# Mutating a nanobody against a Stenotrophomonas TonB domain

An arginine in a loop, flanked by a largely hydrophobic stretch of strands, marked the site on the target, a TonB C-terminal domain-containing protein from Stenotrophomonas. The binder was a 117-residue nanobody. All structures and effects on binding were computed, not measured.

Target sequence: MIGETADVEPKPVEKLPHFPRSIWMRSGSSLTCVVVVLDETGRPQEAIVSYPSRMGLTEQEKQVILSVQWTPAQVGGQVRPSLVSMDFEVR

Starting nanobody: QVQLVESGGGLVQSGDSLRLSCTASGRILIVLREGWYRQAPGKRRELVADILLVLFTYYADSVKGRFTISRDNTKDTVYLQMNSLKPEDTAVYYCNALIIPPPSSYWGKGTQVTVSS

Predicted complex (target, then binder):
């Protein structure tokens, strides 16, 4: 749903880093979804928990999430700022 | 849960200006993305302009320099200022909002904009 308007969706440039375990350890939830705002070059600018909303990201969690580089979204052959979702599911 | 209501459409002449408004009501927590789309007869709906988390604005090439998107956070209202209107801007204009939690997309019913030559 987040990239609904994009012809080319963002993808991580490199292998994903190890994320702090605390991202998965949210009280009362087996799933944490984080939305990341990307600029037109695919660089992350902001990250926010989209589910569950009770607790935000710690600075450590945010730093690791914002370290992930992405390919840019494209619409009609133009790069644009975009949103991506990262889901962290407990298994 | 969230309702979006557009207003400000109408019939105008080429070169005129219009200001569209989209007011959100209901349970609004966090708005990730809000914007304007348009659909002309026989064409697919296309993105006109949007705002991501008040950080970035984006405009389709066909409207750059003529249209401006803005938001009044105190009124939960997003605006589209449309200047130098052309007949090819004729369409039904829809507002859209992506609201969390959980991520849900809401659409207005649309407002007609008709630009005569």
């Amino acid at each position: 749903m987040i990239g609904e308007t994009a012809d080319v969706e963002p993808k991580p440039v490199e292998k994903l880093p190890h994320f702090p375990r605390s991202i998965w350890m949210r009280s009362g939830s087996s799933l944490t979804c984080v939305v990341v705002v990307l600029d037109e070059t695919g660089r992350p600018q902001e990250a926010i928990v989209s589910y569950p909303s009770r607790m935000g990201l710690t600075e450590q969690e945010k730093q690791v999430i914002l370290s992930v580089q992405w390919t840019p979204a494209q619409v009609g052959g133009q790069v644009r700022p975009s949103l991506v979702s990262m889901d962290f599911e407990v298994r | 849960q969230v309702q979006l209501v557009e207003s400000g459409g109408g019939l105008v002449q080429s070169g005129d200006s219009l200001r569209l408004s989209c007011t959100a009501s209901g349970r609004i927590l966090i708005v990730l993305r809000e914007g304007w789309y348009r659909q002309a007869p026989g064409k697919r709906r296309e993105l006109v302009a949007d705002i991501l988390l008040v950080l970035f604005t984006y405009y389709a090439d066909s409207v750059k320099g003529r249209f401006t998107i803005s938001r009044d956070n105190t009124k939960d209202t997003v605006y589209l200022q449309m200047n130098s209107l052309k007949p090819e801007d004729t369409a039904v204009y829809y507002c859209n909002a992506l609201i969390i939690p959980p991520p849900s997309s809401y659409w207005g019913k649309g407002t007609q904009v008709t630009v005569s030559s």

Numbering ran sequentially along each chain, not by an antibody scheme. That arginine, target Arg80, formed a salt bridge with binder Asp50 and lay against binder Tyr58. Binder Leu52, Leu53, Leu55 and Phe56, also in CDR2, covered the surface around target Val37 and Pro81, while CDR1 and CDR3 reached target Val35, Ile48, Ser50 and Ser53. All mutations were in the binder, and each variant was compared with its parent, the best design so far.

## Phenylalanine 56 to serine, proline 101 to alanine

This variant was predicted to be a far worse binder than the parent. Phe56 had rested on target Val37, Asp39, Gln45 and Pro81, and Pro101 on target Ser53. The variant could not be placed reliably. Losing the ring was a plausible cause, but neither mutation was isolated.

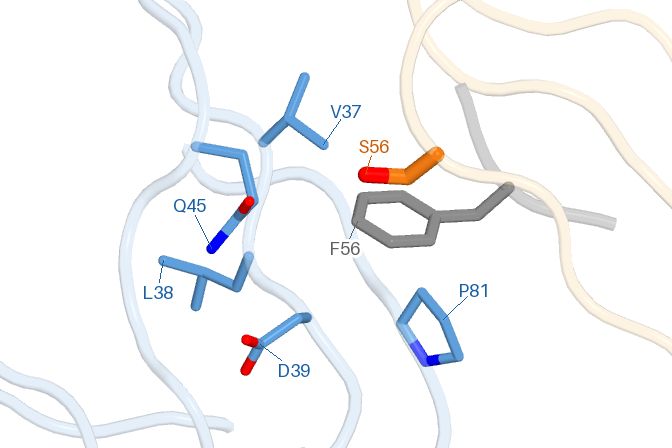
Phenylalanine 56 to serine near target Val37 and Pro81, with the old side chain gray, the new one orange and target residues blue. Dashes in these pictures mark polar contacts in a single prediction; the text goes by what most predictions agree on, which may be fewer bonds.

## Aspartate 50 to glutamate, phenylalanine 56 to leucine

The pair roughly matched the parent in predicted binding and was not kept. Glu50 preserved the salt bridge to target Arg80 but approached the like-charged target Glu4. Leu56 held the ring's contacts except target Pro81, suggesting that an aliphatic side chain could serve there.

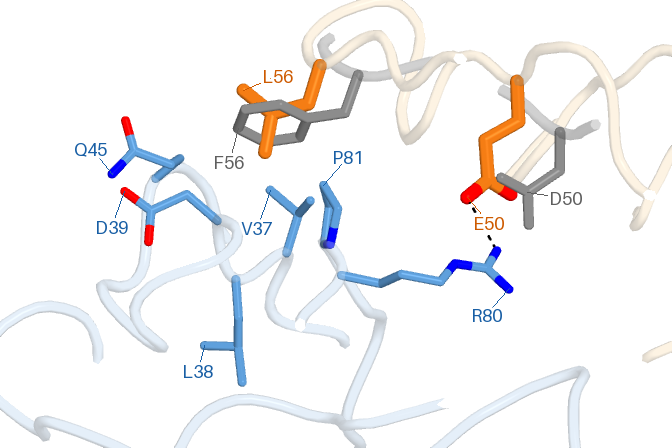
Aspartate 50 to glutamate and phenylalanine 56 to leucine, with target Val37, Asp39 and Arg80.

## Leucine 52 to histidine, isoleucine 100 to tryptophan

The computed advantage went to the parent, by a wide margin. Leu52 had lain along target Pro81, Ser82 and Leu83, and Ile100 against target Ser50. No dependable pose emerged; either histidine's polarity or tryptophan's bulk might have been responsible.

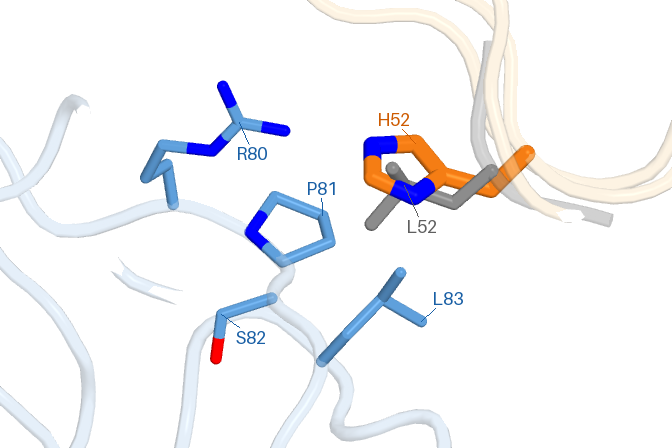
Leucine 52 to histidine, overlaid on the parent's pose beside target Pro81, Ser82 and Leu83.

## Aspartate 50 to glycine

This mutation made for a worse predicted binder. The salt bridge to target Arg80 disappeared, and glycine made no stable contact. Gains elsewhere, including a hydrogen bond from binder Arg33 to the backbone of target Gly3, apparently could not replace the charge pair.

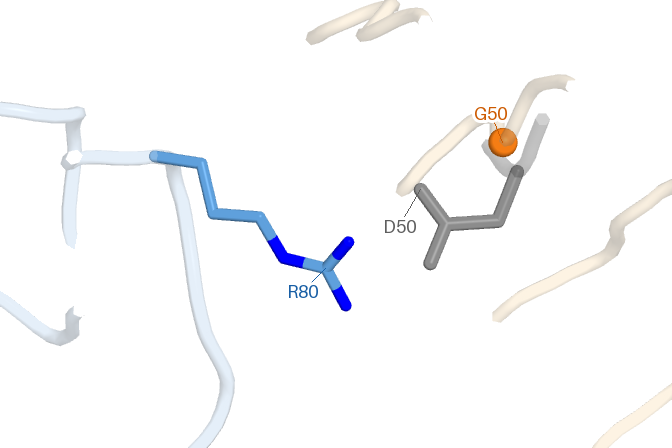
Aspartate 50 to glycine beside target Arg80.

## Phenylalanine 56 to glutamate

The mutation was expected to leave the binder far inferior to the parent. No trustworthy pose remained. A carboxylate in place of the ring would have faced target Asp39 and the nonpolar target Val37 and Pro81, probably adding repulsion to the cost of burying a charge.

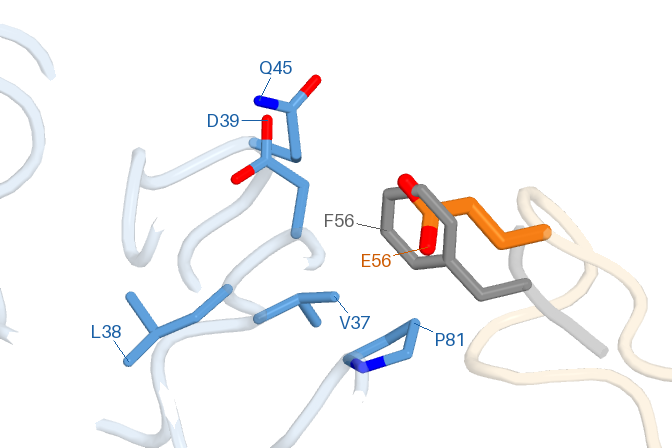
Phenylalanine 56 to glutamate among target Val37, Asp39, Gln45 and Pro81.

## Aspartate 50 to glutamate, phenylalanine 56 to glycine

Together these diminished modelled binding. Glu50 still paired with target Arg80, but Gly56 retained none of the ring's packing, and binder Leu53 lost target Val37. Since Glu50 had been tolerated alongside Leu56, the missing side chain was the likelier cause. A new salt bridge from binder Arg44 to target Asp7 may have softened the loss.

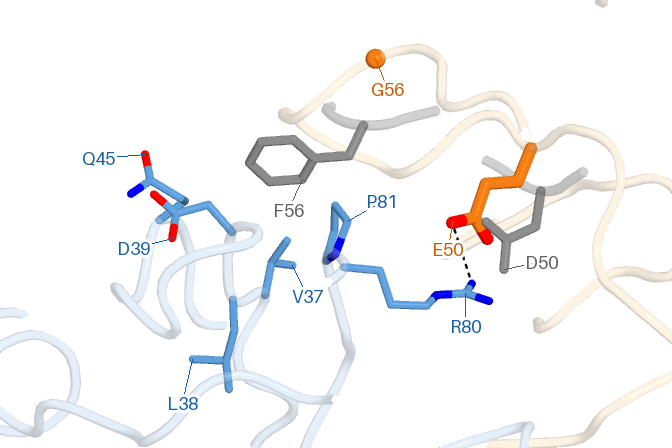
Aspartate 50 to glutamate and phenylalanine 56 to glycine, with target Val37, Arg80 and Pro81.

## Leucine 52 to isoleucine, tyrosine 58 to aspartate

The variant was a worse predicted binder than the parent. Ile52 kept target Leu83 and gained target Val37, but left target Pro81 and Ser82. Asp58 formed a salt bridge with target Arg80 while binder Asp50 lost its own, so the second acid seemed merely to displace the first.

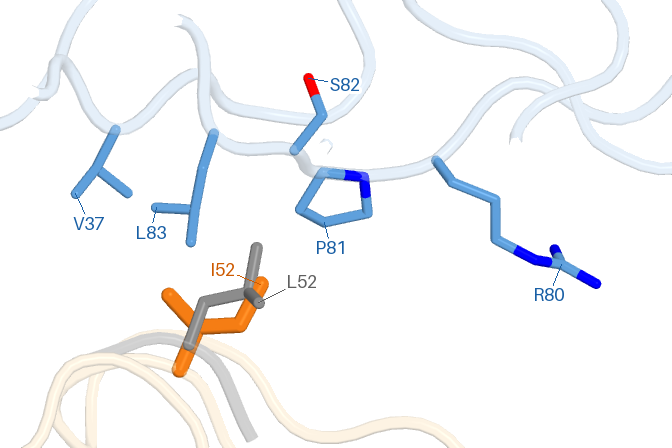
Leucine 52 to isoleucine among target Val37, Pro81, Ser82 and Leu83.

## Isoleucine 30 to tryptophan, leucine 52 to alanine

This pair greatly underperformed the parent in the predictions. Ile30 in CDR1 had touched target Ile48, and the variant had no credible placement. Tryptophan may have crowded that spot, or alanine may have been too short to cover target Pro81 through Leu83.

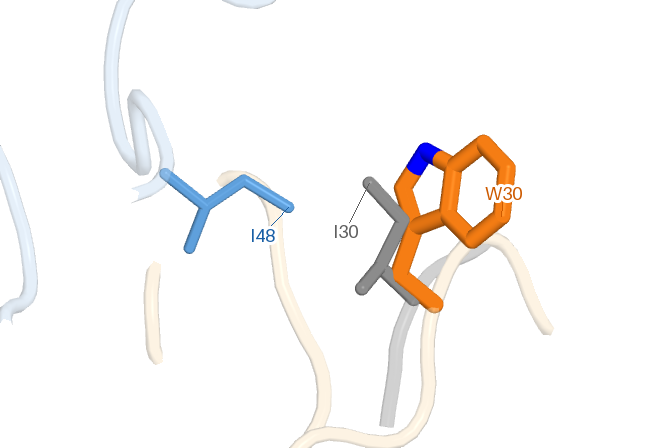
Isoleucine 30 to tryptophan, overlaid on the parent's pose beside target Ile48.

## Leucine 52 to isoleucine, isoleucine 100 to leucine

Predicted binding was about a tie, and the parent stayed. This time Ile52 retained target Pro81, Ser82 and Leu83 while adding target Val37, and Leu100 still met target Ser50. That tolerance pointed toward Asp58 as the liability in the earlier Ile52 variant.

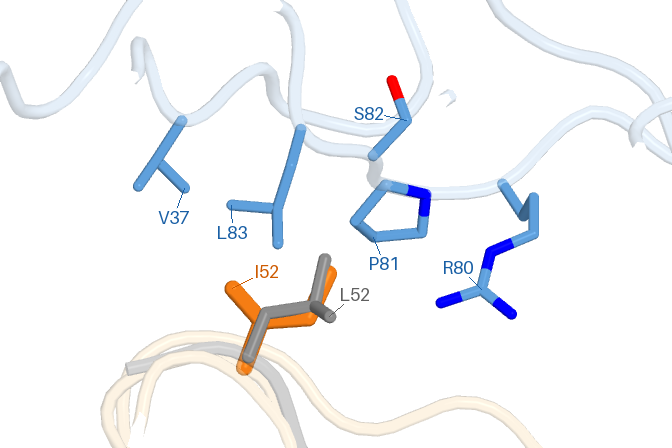
Leucine 52 to isoleucine, with target Val37 and Arg80 through Leu83.

## Aspartate 50 to glutamate, isoleucine 100 to glutamine

These made for an essentially unchanged predicted binder and were not adopted. Glu50 kept the bridge to target Arg80, whereas Gln100 only grazed target Val35 and Ser50. The pose shifted, and binder Ile30 moved from target Ile48 to target Ser50, perhaps compensating for the looser CDR3 contact.

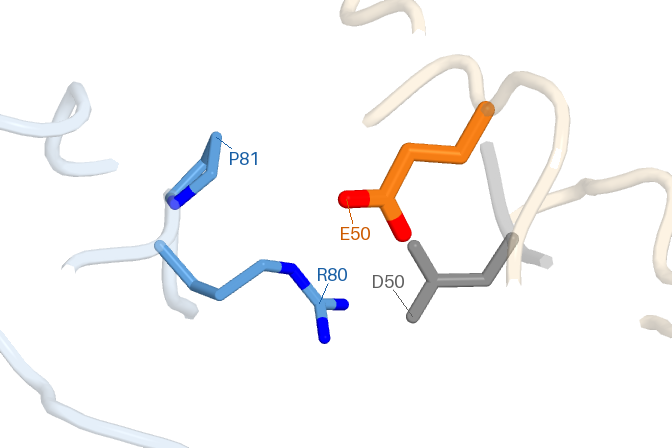
Aspartate 50 to glutamate beside target Arg80 and Pro81.

## Leucine 32 to asparagine, leucine 52 to valine

Binding was expected to be far inferior to the parent's. Leu32 had covered target Val35, and Leu52 target Pro81 through Leu83. No reliable complex was obtained. One mutation added polarity and the other shortened a side chain, so either could have eroded hydrophobic packing.

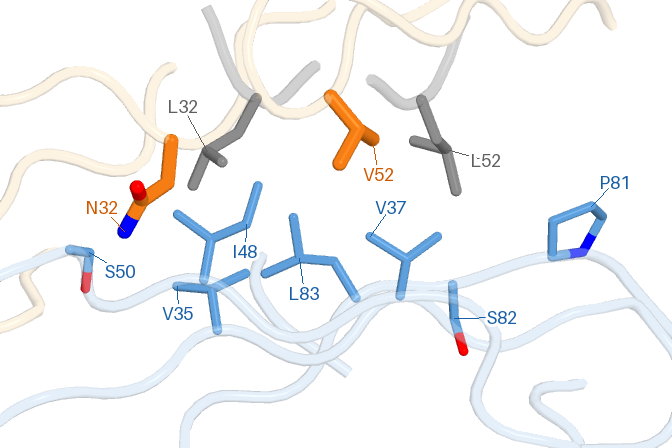
Leucine 32 to asparagine and leucine 52 to valine, with target Val35, Pro81 and Leu83.

## Tyrosine 58 to glutamate

Judged against the parent, this mutation sharply diminished predicted binding. Tyr58 had lain against target Arg80, and without it the pose became uncertain. As with aspartate here, an acid seemed a poor substitute for an aromatic face, perhaps because binder Asp50 already supplied the countercharge.

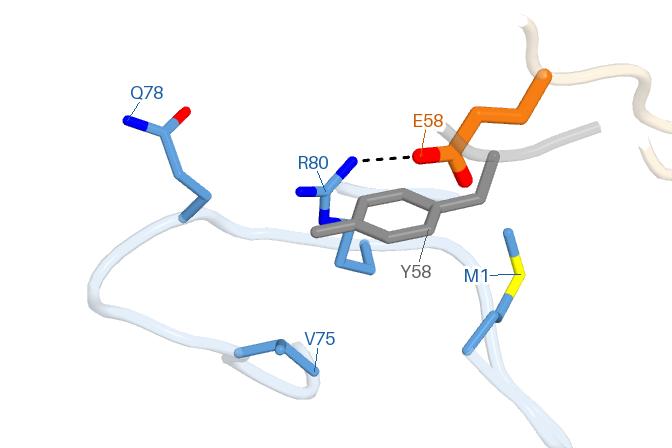
Tyrosine 58 to glutamate near target Val75, Gln78 and Arg80.

## Proline 103 to leucine

This variant was a better predicted binder and became the parent. Pro103 in CDR3 had brushed target Ser50; leucine brushed both that residue and target Ile2. Binder Leu47, in the framework, gained packing against target Glu4. Such light direct contact hardly explained the gain, which may have come from releasing proline's backbone constraint.

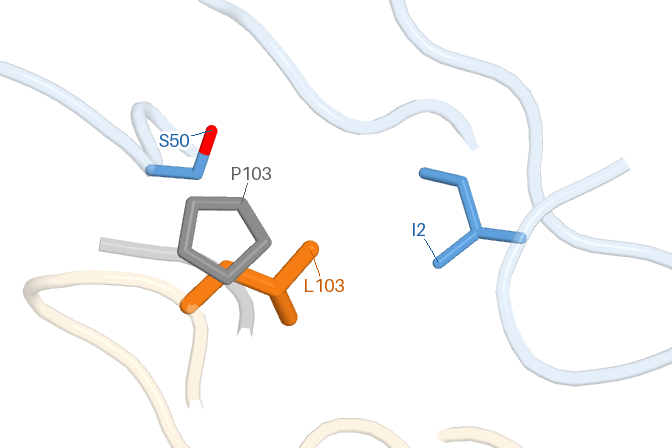
Proline 103 to leucine, with target Ile2 and Ser50.

## Leucine 53 to arginine, isoleucine 100 to leucine

The pair outperformed the parent in predicted binding, and both were carried forward. In this parent Leu53 lay on target Val37 and Ile48. Arginine, with its long aliphatic stem, preserved that packing and added a salt bridge to target Glu46. Leu100 simply kept target Ser50. The bridge was the likelier source of improvement, although it was not tested alone.

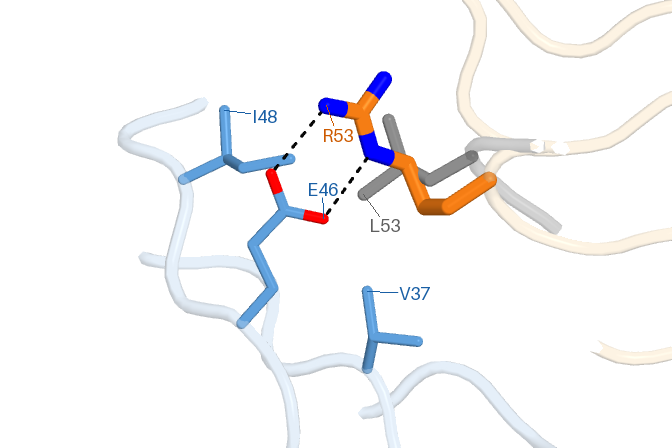
Leucine 53 to arginine among target Val37, Glu46 and Ile48.

## Arginine 53 to histidine, leucine 98 to phenylalanine

The parent held a large predicted advantage. His53 touched the same target residues but formed no salt bridge with target Glu46, consistent with a shorter, mostly neutral side chain. Phe98 settled against target Ile2 and Gly3, where leucine had made little contact. Binder Arg27 also approached the like-charged target Arg54, and binder Leu47 and Lys64 lost contacts, so several changes may have contributed.

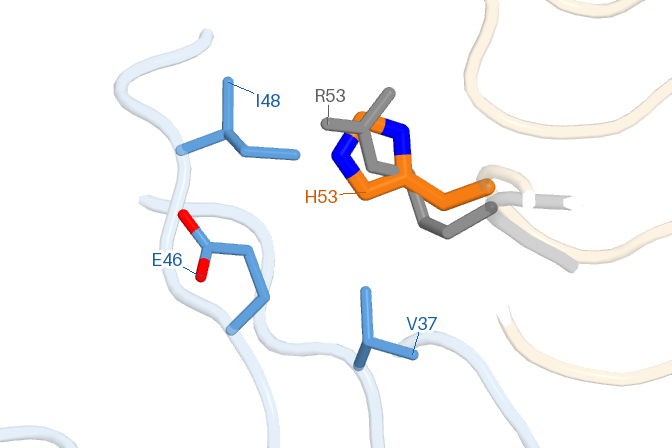
Arginine 53 to histidine among target Val37, Glu46 and Ile48.

## Leucine 52 to isoleucine

On its own, this mutation made for a better predicted binder and was kept. Both isomers contacted target Pro81, Ser82 and Leu83, while binder Tyr58 newly reached target Val75. A subtle change of fit seemed likely. Earlier Ile52 variants had brought no gain, so the benefit apparently depended on the surrounding sequence.

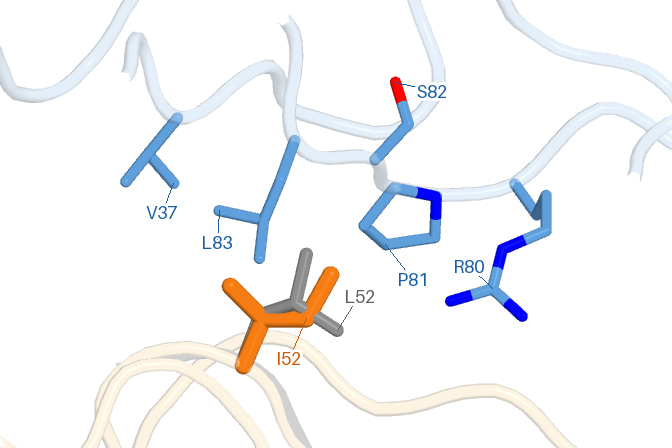
Leucine 52 to isoleucine beside target Val37, Pro81, Ser82 and Leu83.

## Valine 54 to glycine, phenylalanine 56 to leucine

The variant was expected to be superior to the parent and replaced it. Position 54 had no stable target contact before or after. Leu56 kept target Asp39 and Pro81 but gave up target Gln45 and Val37, the latter now covered by binder Ile52. Glycine may have let CDR2 settle differently, but neither mutation could be credited separately.

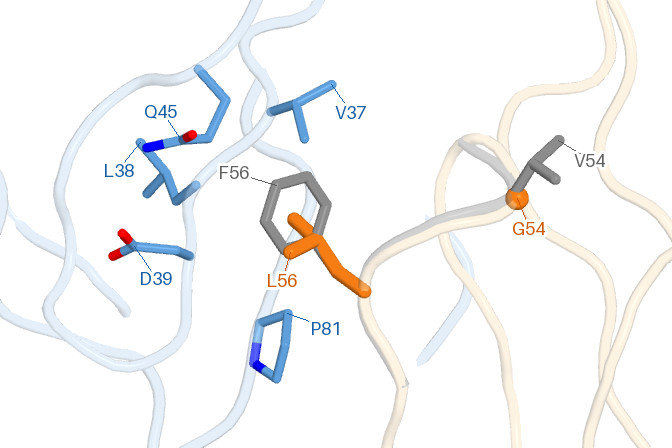
Valine 54 to glycine and phenylalanine 56 to leucine, with target Val37, Asp39 and Pro81.

## Arginine 33 to lysine, isoleucine 52 to asparagine

These greatly diminished modelled binding, and no convincing pose was found. Arg33 had sat near the like-charged target Arg80, and lysine retained that charge. Asparagine put an amide where isoleucine had covered target Val37, Pro81, Ser82 and Leu83, making it the likelier, though unproven, cause.

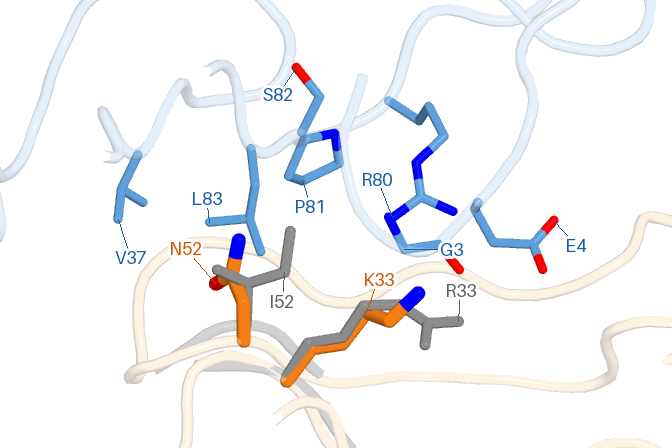
Arginine 33 to lysine and isoleucine 52 to asparagine, overlaid on the parent's pose near target Val37, Arg80 and Leu83.

## Leucine 98 to tryptophan

The variant was predicted to bind about as well as the parent, which was retained. Leu98 had skimmed target Ile2, Gly3 and Leu83, and tryptophan packed against the first two. Extra contact with the target's N-terminal loop apparently offered little.

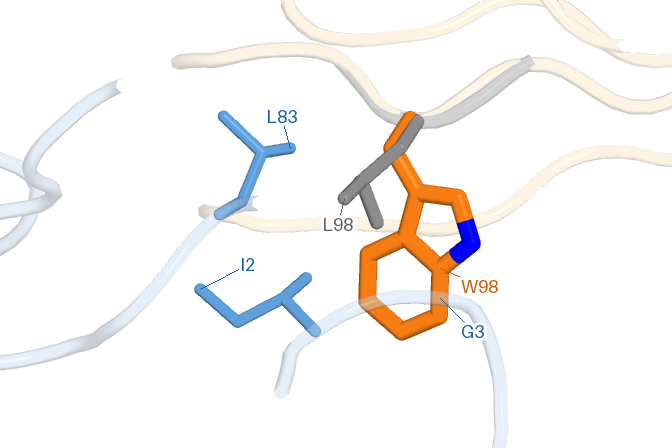
Leucine 98 to tryptophan near target Ile2, Gly3 and Leu83.

## The final design

The best design carried Ile52, Arg53, Gly54, Leu56, Leu100 and Leu103. Its predicted binding was far better than the starting design's, and its interface was modelled with confidence.

Final sequence: QVQLVESGGGLVQSGDSLRLSCTASGRILIVLREGWYRQAPGKRRELVADIIRGLLTYYADSVKGRFTISRDNTKDTVYLQMNSLKPEDTAVYYCNALILPPLSSYWGKGTQVTVSS

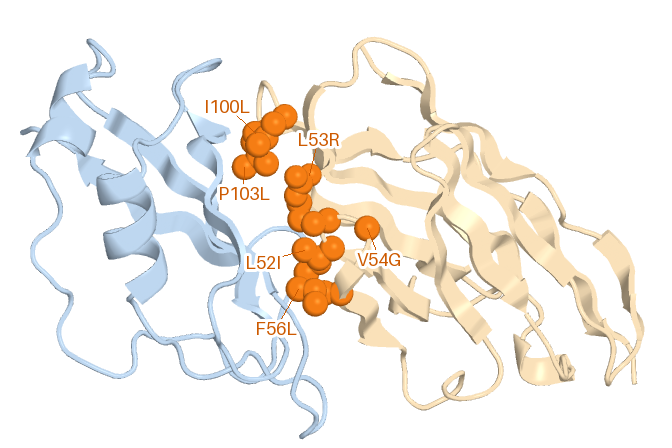
The whole final complex, with the target pale blue, the binder pale orange and side chains that differ from the start as orange spheres.

## What this target wanted from a binder

The predictions favored an interface carried by CDR2. Target Arg80 was best served by an acid at binder position 50, either aspartate or glutamate, together with tyrosine at 58. The patch around target Val37, Pro81 and Leu83 called for isoleucine or leucine at binder position 52 and leucine or phenylalanine at 56. Arginine suited position 53, where it could both pack and pair with target Glu46.

Around this core, the favored design kept binder Ile30 and Leu32 against target Ile48 and Val35. In CDR3, leucine was preferred to proline at 103, while positions 98 and 100 tolerated some variation.

The clearest things to avoid were removing the acid at binder position 50 and placing one at 56 or 58. Variants with polar or smaller residues at 52, serine or glycine at 56, or histidine at 53 also had poorer predicted binding, though each carried a second mutation.